Client: The target is a CENP-V/GFA domain-containing protein from Chaetothyriales: MPSGSCFCGNIKVEYTGDPAMTALCHCADCRKISGGLYSYNIVVPSSNFTVSDGTPKEISKTADSGKTIINGFCPECGTTLYRYGDSFGGKDGMRIIKAGILDDVGVINSNKPGVELFAPERVKWVASVDGAAQKEAM

The starting nanobody is: EVQLVESGGGLVQAGGSLRLSCAASGSTDFSLLQRWYRQAPGKQRELVASIISPGSTEYVDSVKGRFTISRDNAENTLYLQMNSLKPEDTAVYYCWDLILGRDGDSYWGQGTQVTVSS

Predicted starting complex, target first:
Amino acid sequence: MPSGSCFCGNIKVEYTGDPAMTALCHCADCRKISGGLYSYNIVVPSSNFTVSDGTPKEISKTADSGKTIINGFCPECGTTLYRYGDSFGGKDGMRIIKAGILDDVGVINSNKPGVELFAPERVKWVASVDGAAQKEAM
Amino acid sequence: EVQLVESGGGLVQAGGSLRLSCAASGSTDFSLLQRWYRQAPGKQRELVASIISPGSTEYVDSVKGRFTISRDNAENTLYLQMNSLKPEDTAVYYCWDLILGRDGDSYWGQGTQVTVSS
């Protein structure tokens, strides 16, 4: 059962089953949320995702379309752990795990991204992932 | 626009079998999660079974071992094989599909009636 934690260790998450998708996202929001050049995402059904310890804080953003995106993060250390929102079926749909927080790098190595979202926004000196589908947007 | 159409419902005696189909049209995008729900008269809609790519499945306890969710990607069709049917399985069955790459919305079919007589 793959598991991860925030930087300070106060919040722990787990998921079960195979991911529905593994992706890099190159959009500006993902760079801001991660503090890196992209986000690395494992997408699972909400029923397969559990906050096993601690209490994340959630912050929402409403797009012009009225669609809501929610990020769950550690209020003590700031680590973003997961996202959900209207574009991923809402609260009962999917959880988008910011999968760099997974504790076992073997899980990360076994989950090479199958797709890169917002590929035209990839930082120019970052190489694409071989074999991953390259999408213009989401 | 995505449209989901269920078929295969009907009247069947207890112990019998039915196979429900849900044909999707109007999208070439990837389905992240597909489900069957059911709603009996006077009750809330409940989850029955889920399937994700690449074929991981989950079932509510009351149908485990009797129902099988599956899909045919070439035909863009979701299935629910229902065996050993009980009167308690009587409901309208709905397919549900979460499709990435559109408005990011989930889609519901119109439902198909399943009636199990004792």

Consultant: Every structure and binding effect discussed here is a computational prediction, not a measurement.

Client: Numbering sequentially along each chain, take D to G at position 103, in CDR3. The aspartate grazes the target's K67 and S87. Does this variant gain or lose affinity?

Consultant: It is predicted to lose affinity, so the starting design remains the reference. No reliable binding pose emerges. Glycine may loosen the loop, and it removes a negative charge near the target's lysine.

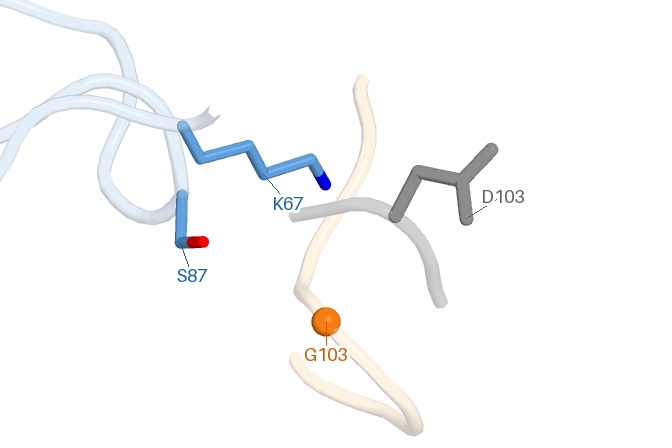
D to G at position 103 beside target K67 and S87, with the old side chain gray, the new one orange and target residues blue. In every panel, a dashed line is a polar contact in that particular model; the discussion ignores those that don't recur across predictions.

Client: Next come L to F at position 33, S to G at 53 and S to N at 56. L33 rests against target M94, S53 brushes target A20, and S56 has no consistent partner. Would these impair recognition?

Consultant: Yes, predicted recognition suffers, and the variant cannot be placed with confidence. Phenylalanine might crowd the target's methionine, but any of the three substitutions could be responsible.

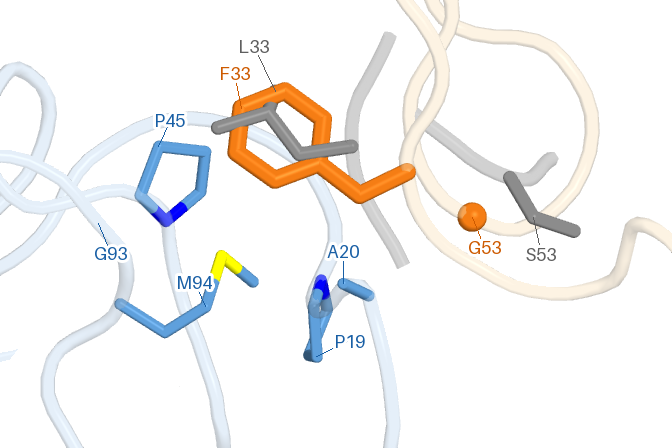
L to F at position 33 and S to G at 53, with target A20, P45 and M94.

Client: Consider I to E at position 52 with D to F at 105. I52 lies against target A20 and P45, and D105 forms a salt bridge with target K67. How does this variant bind?

Consultant: More weakly than the reference, by prediction, and with no dependable pose. Putting a charge on a nonpolar patch and removing a salt bridge are both plausible costs, though they cannot be separated here.

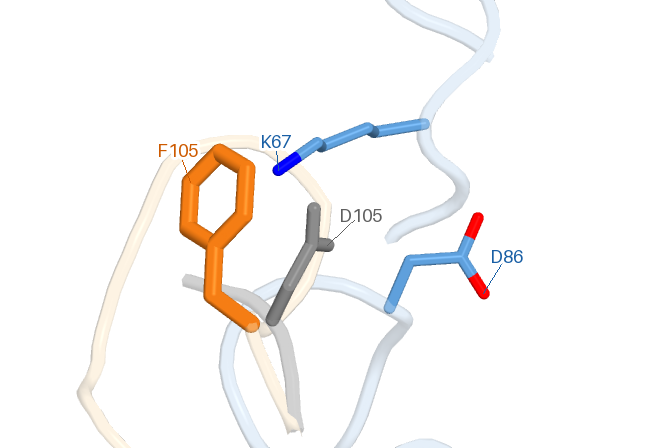
D to F at position 105 near target K67 and D86, with the variant overlaid on the earlier design's pose.

Client: Does L to G at position 32, in CDR1, make a weaker binder? The leucine nestles against target M21 and F88.

Consultant: Yes, it is predicted to be weaker, and the pose becomes uncertain. Glycine has no side chain to cover those hydrophobic residues, which suggests that the leucine helps anchor the binder.

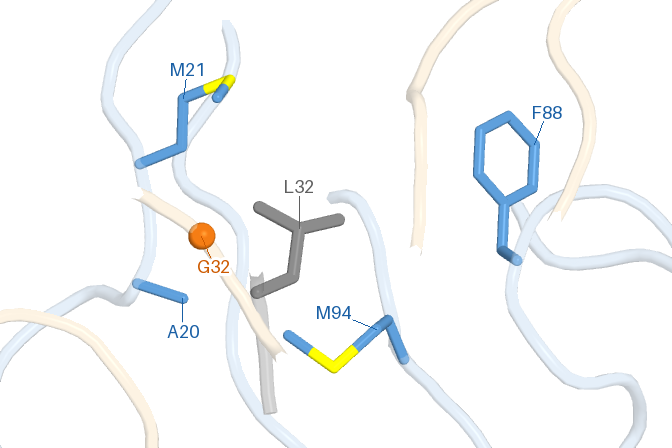
L to G at position 32, with target A20, M21, F88 and M94.

Client: L98, in CDR3, contacts target F88, G89 and M94. With L to V at position 98, is binding tighter or looser?

Consultant: Tighter in the model, so this becomes the reference. Valine keeps only the F88 contact, but binder D29 gains a salt bridge to target K135, binder L100 meets target L117, and binder D105 makes a backbone hydrogen bond with target S87. The shorter side chain may let the surrounding loops settle closer.

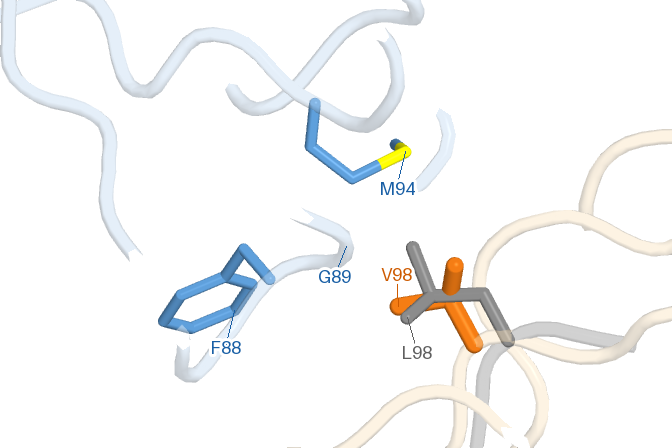
L to V at position 98, with target F88, G89 and M94.

Client: G104 shares a backbone hydrogen bond with target F88. Does G to A at position 104 gain or lose affinity?

Consultant: It gains predicted affinity and is carried forward. Alanine keeps that bond and also leans against F88, although binder D103 and D105 lose their backbone bonds to target S87. The methyl group probably adds nonpolar contact and may steady the loop.

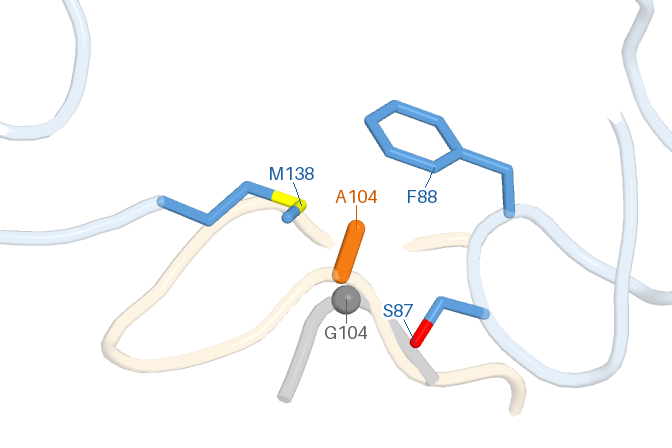
G to A at position 104, with target S87, F88 and M138.

Client: E58, in CDR2, hydrogen-bonds to target S47. Is it true that E to Q at position 58 would impair recognition?

Consultant: True, according to the prediction, so glutamate stays. Glutamine only skims S47. The lost hydrogen bond may explain the result in this setting, though an amide is chemically capable of making one.

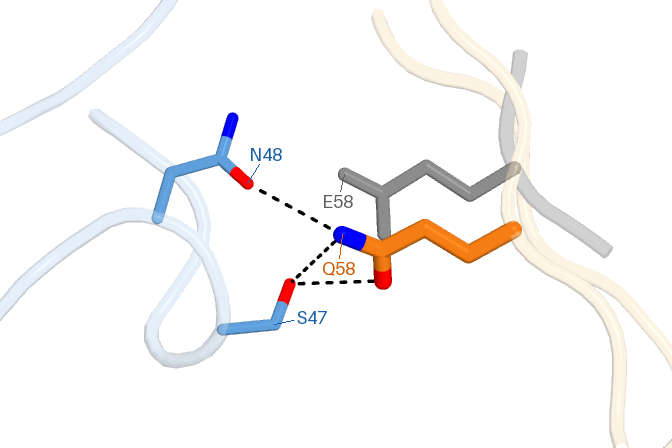
E to Q at position 58, with target S47 and N48.

Client: Now take P to T at position 54 with S to A at 106. P54 has no lasting target contact, and S106 just reaches target G89. How does binding compare?

Consultant: It is modelled as tighter, and both substitutions enter the reference. T54 lightly touches target D18 and P19, and A106 brushes target D86, S87 and G89. Binder S53 gains a hydrogen bond to the backbone of target A20. Replacing proline may free CDR2 to make that bond, but neither substitution is tested alone.

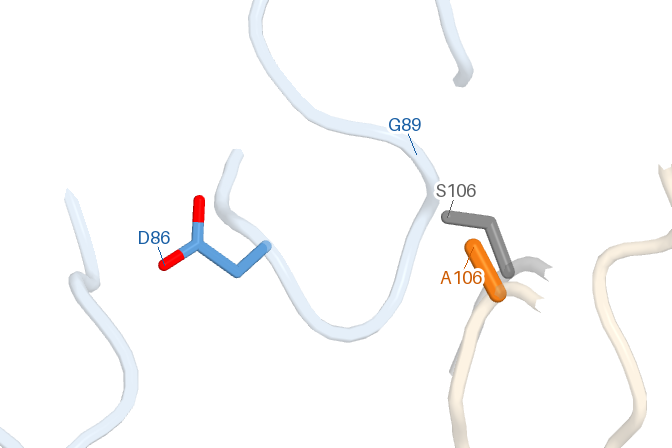
S to A at position 106, with target D86 and G89.

Client: Do S to H at position 31, E to Q at 58 and D to S at 105 together make a weaker binder? S31 has no regular partner, and E58 now only grazes target S47 and N48. D105 has its salt bridge to target K67 and, in this reference, a backbone bond to target S87.

Consultant: No, the prediction is a stronger one, and all three are kept. H31 makes no stable contact, Q58 hydrogen-bonds to both S47 and N48, and S105 only skirts target K67, D86 and S87. The glutamine's bonds may help, but it fared worse alone in an earlier reference, so its value may depend on context. No single substitution can take the credit.

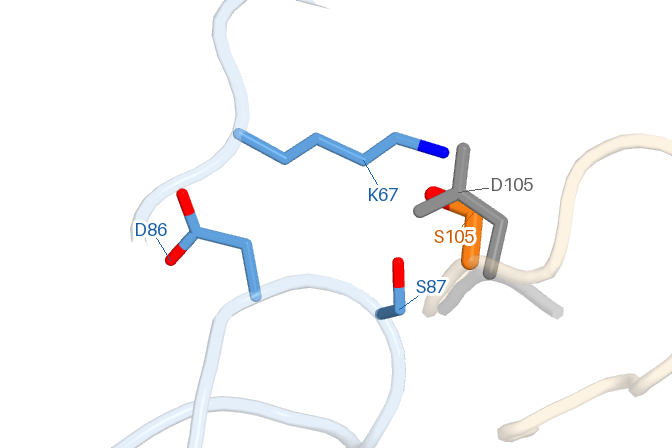
D to S at position 105, with target K67, D86 and S87.

Client: In this reference it is D103 that forms a salt bridge with target K67. Does D to G at position 103 now bind more tightly or more loosely?

Consultant: More loosely, the model says. Glycine gives up the bridge and just reaches target M138. Binder L32 leaves target M94, and binder G101 loses its backbone bond to M138. New packing by binder L100 and A104 does not appear to compensate. Both results at this position suggest that aspartate suits the spot near the target's lysine.

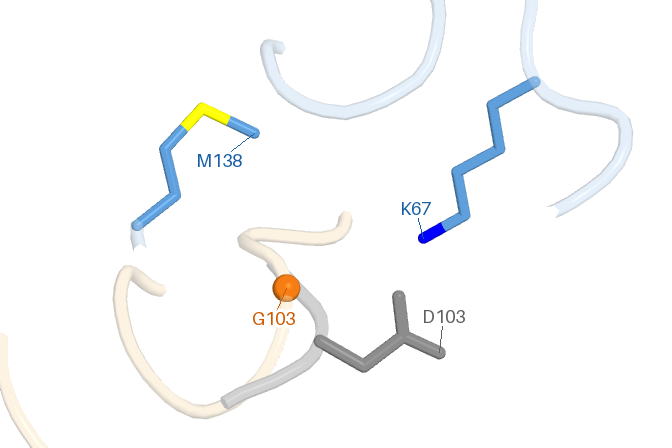
D to G at position 103, with target K67 and M138.

Client: T54 now brushes target P19 and A20. Does T to S at position 54 gain or lose affinity?

Consultant: Neither, as predicted affinity is about the same, and threonine stays. Serine grazes target D18 and P19, while binder L32 loses contact with target M94. Threonine's methyl group seems to matter little at this edge.

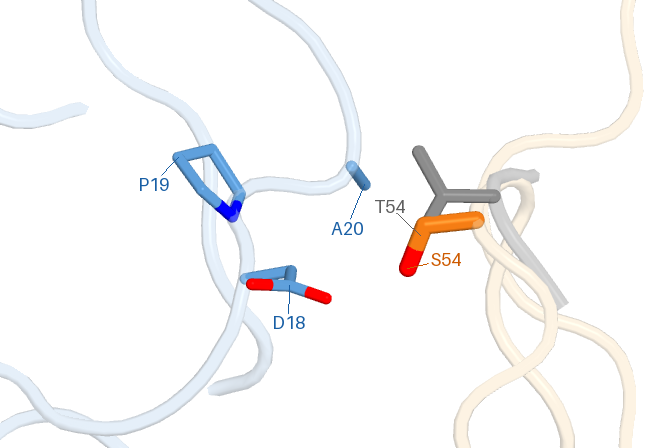
T to S at position 54, with target D18, P19 and A20.

Client: I99, in CDR3, has no persistent contact with the target. Would I to V at position 99 impair recognition?

Consultant: It is predicted to, so isoleucine remains. Valine has no partner either, so direct contacts do not explain this. Elsewhere, binder L32, L33 and G101 lose contacts with target M94, G93 and M138 respectively, while others form, including binder S105 with target K67. Isoleucine may help shape the loop.

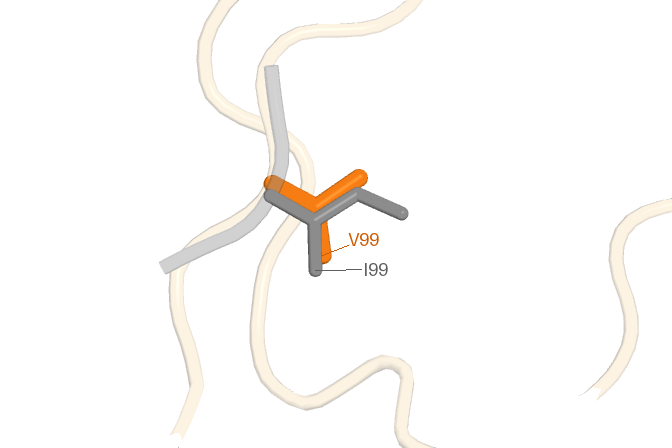
I to V at position 99, with no target residue close enough to draw.

Client: L32 now sits against target A20, F88 and M94. Describe binding with L to F at position 32.

Consultant: It is computed to be weaker than with the reference. Phenylalanine reaches target M21, V43, F88 and M94, and binder F30, S53 and L100 gain packing. However, binder I52 leaves target A20, and binder Q58 loses its bonds to target S47 and N48. The larger ring probably shifts the binder at the expense of CDR2.

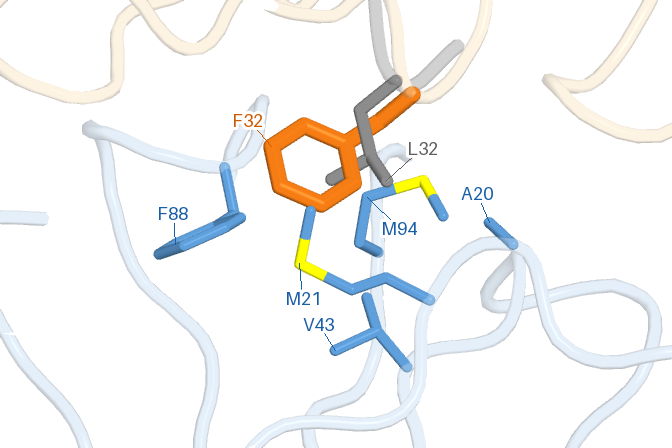
L to F at position 32, with target A20, M21, V43, F88 and M94.

Client: Does L to S at position 32 with T to D at 54 make a weaker binder? L32 covers that same hydrophobic patch, and T54 skims target P19 and A20.

Consultant: Yes, far weaker by prediction, with no trustworthy pose. A small polar serine would leave the patch poorly covered, in keeping with the glycine result. The aspartate might also be repelled by target D18, so the blame could be shared.

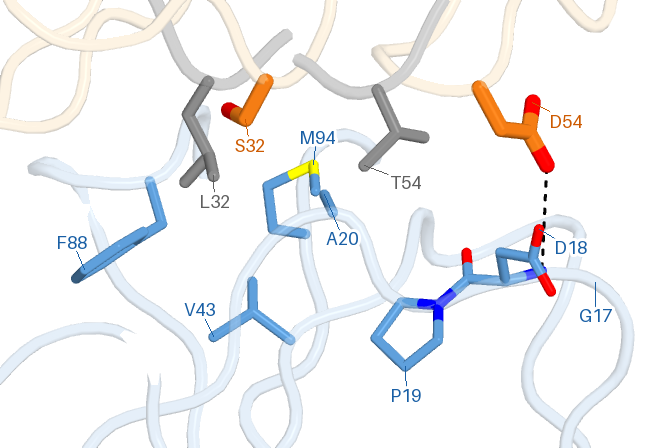
L to S at position 32 and T to D at 54, with target D18, A20, F88 and M94.

Client: S105 makes only glancing contact with target K67, D86 and S87. Is binding tighter or looser with S to R at position 105?

Consultant: Neither, since it is expected to bind about as well, and serine stays. Arginine touches the same residues just as lightly. It probably points toward solvent, where its size and charge matter little.

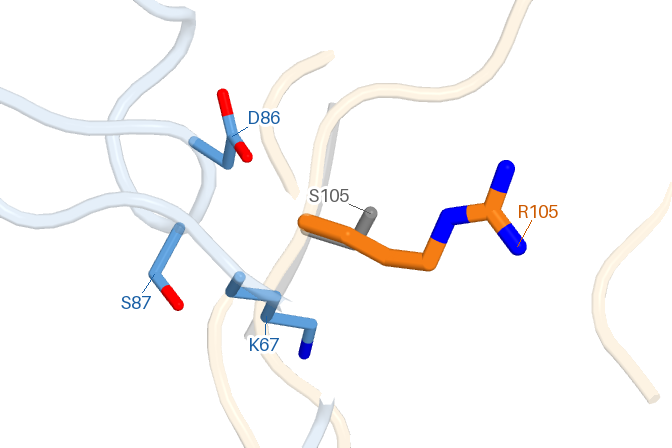
S to R at position 105, with target K67, D86 and S87.

Client: Take I to V at position 99 together with D to G at 103. I99 has no steady partner, and D103 pairs with target K67. Is affinity gained or lost?

Consultant: Predicted affinity is lost, as with each substitution alone. V99 still has no partner, and G103 only grazes target M138. Binder L32, L33 and L100 lose packing with target M94, G93 and M21 respectively. Contacts gained by binder L33, T54 and A104 apparently do not offset this and the missing salt bridge.

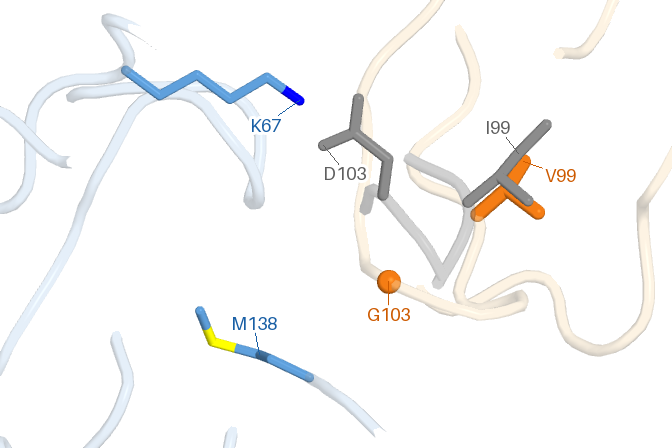
D to G at position 103 and I to V at 99, with target K67 and M138.

Client: Which design is best overall?

Consultant: The one carrying H31, T54, Q58, V98, A104, S105 and A106. It is predicted to bind far better than the starting design, with a confidently modelled interface. Its sequence is: EVQLVESGGGLVQAGGSLRLSCAASGSTDFHLLQRWYRQAPGKQRELVASIISTGSTQYVDSVKGRFTISRDNAENTLYLQMNSLKPEDTAVYYCWDVILGRDASAYWGQGTQVTVSS

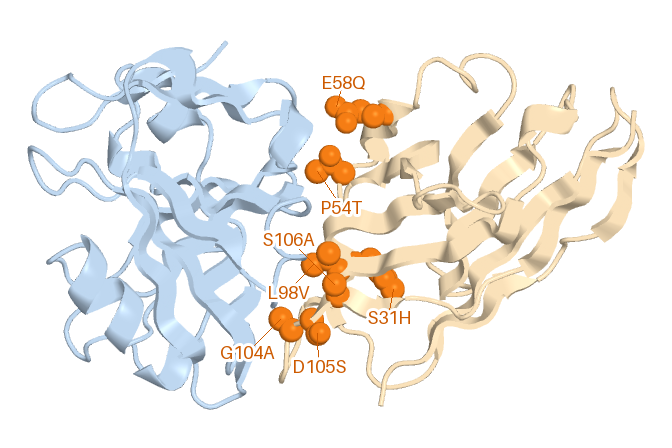
The final complex, with the target pale blue, the binder pale orange and side chains that differ from the start as orange spheres.

Client: What does this target want from a binder?

Consultant: The predictions favor well-fitted aliphatic side chains over the target's A20, M21, P45, F88 and M94, supplied by binder L32, L33, I52, V98 and L100. More bulk need not help: leucine beats phenylalanine at 32, and valine beats leucine at 98. Alanine is preferred to glycine at 104, where it finally rests against target M138.

Around that core, the model pairs binder D103 with target K67 and binder D29 with target K135. Binder Q58 hydrogen-bonds to target S47 and N48, though glutamine is favored only alongside other substitutions. Binder R35, S53 and G101 bond to the target backbone at D92, A20 and M138 respectively. Position 54 accepts serine or threonine, and 105 accepts serine or arginine.

The predictions argue against shrinking or enlarging L32, replacing D103 with glycine, and trimming I99 to valine, even though that residue has no steady contact with the target.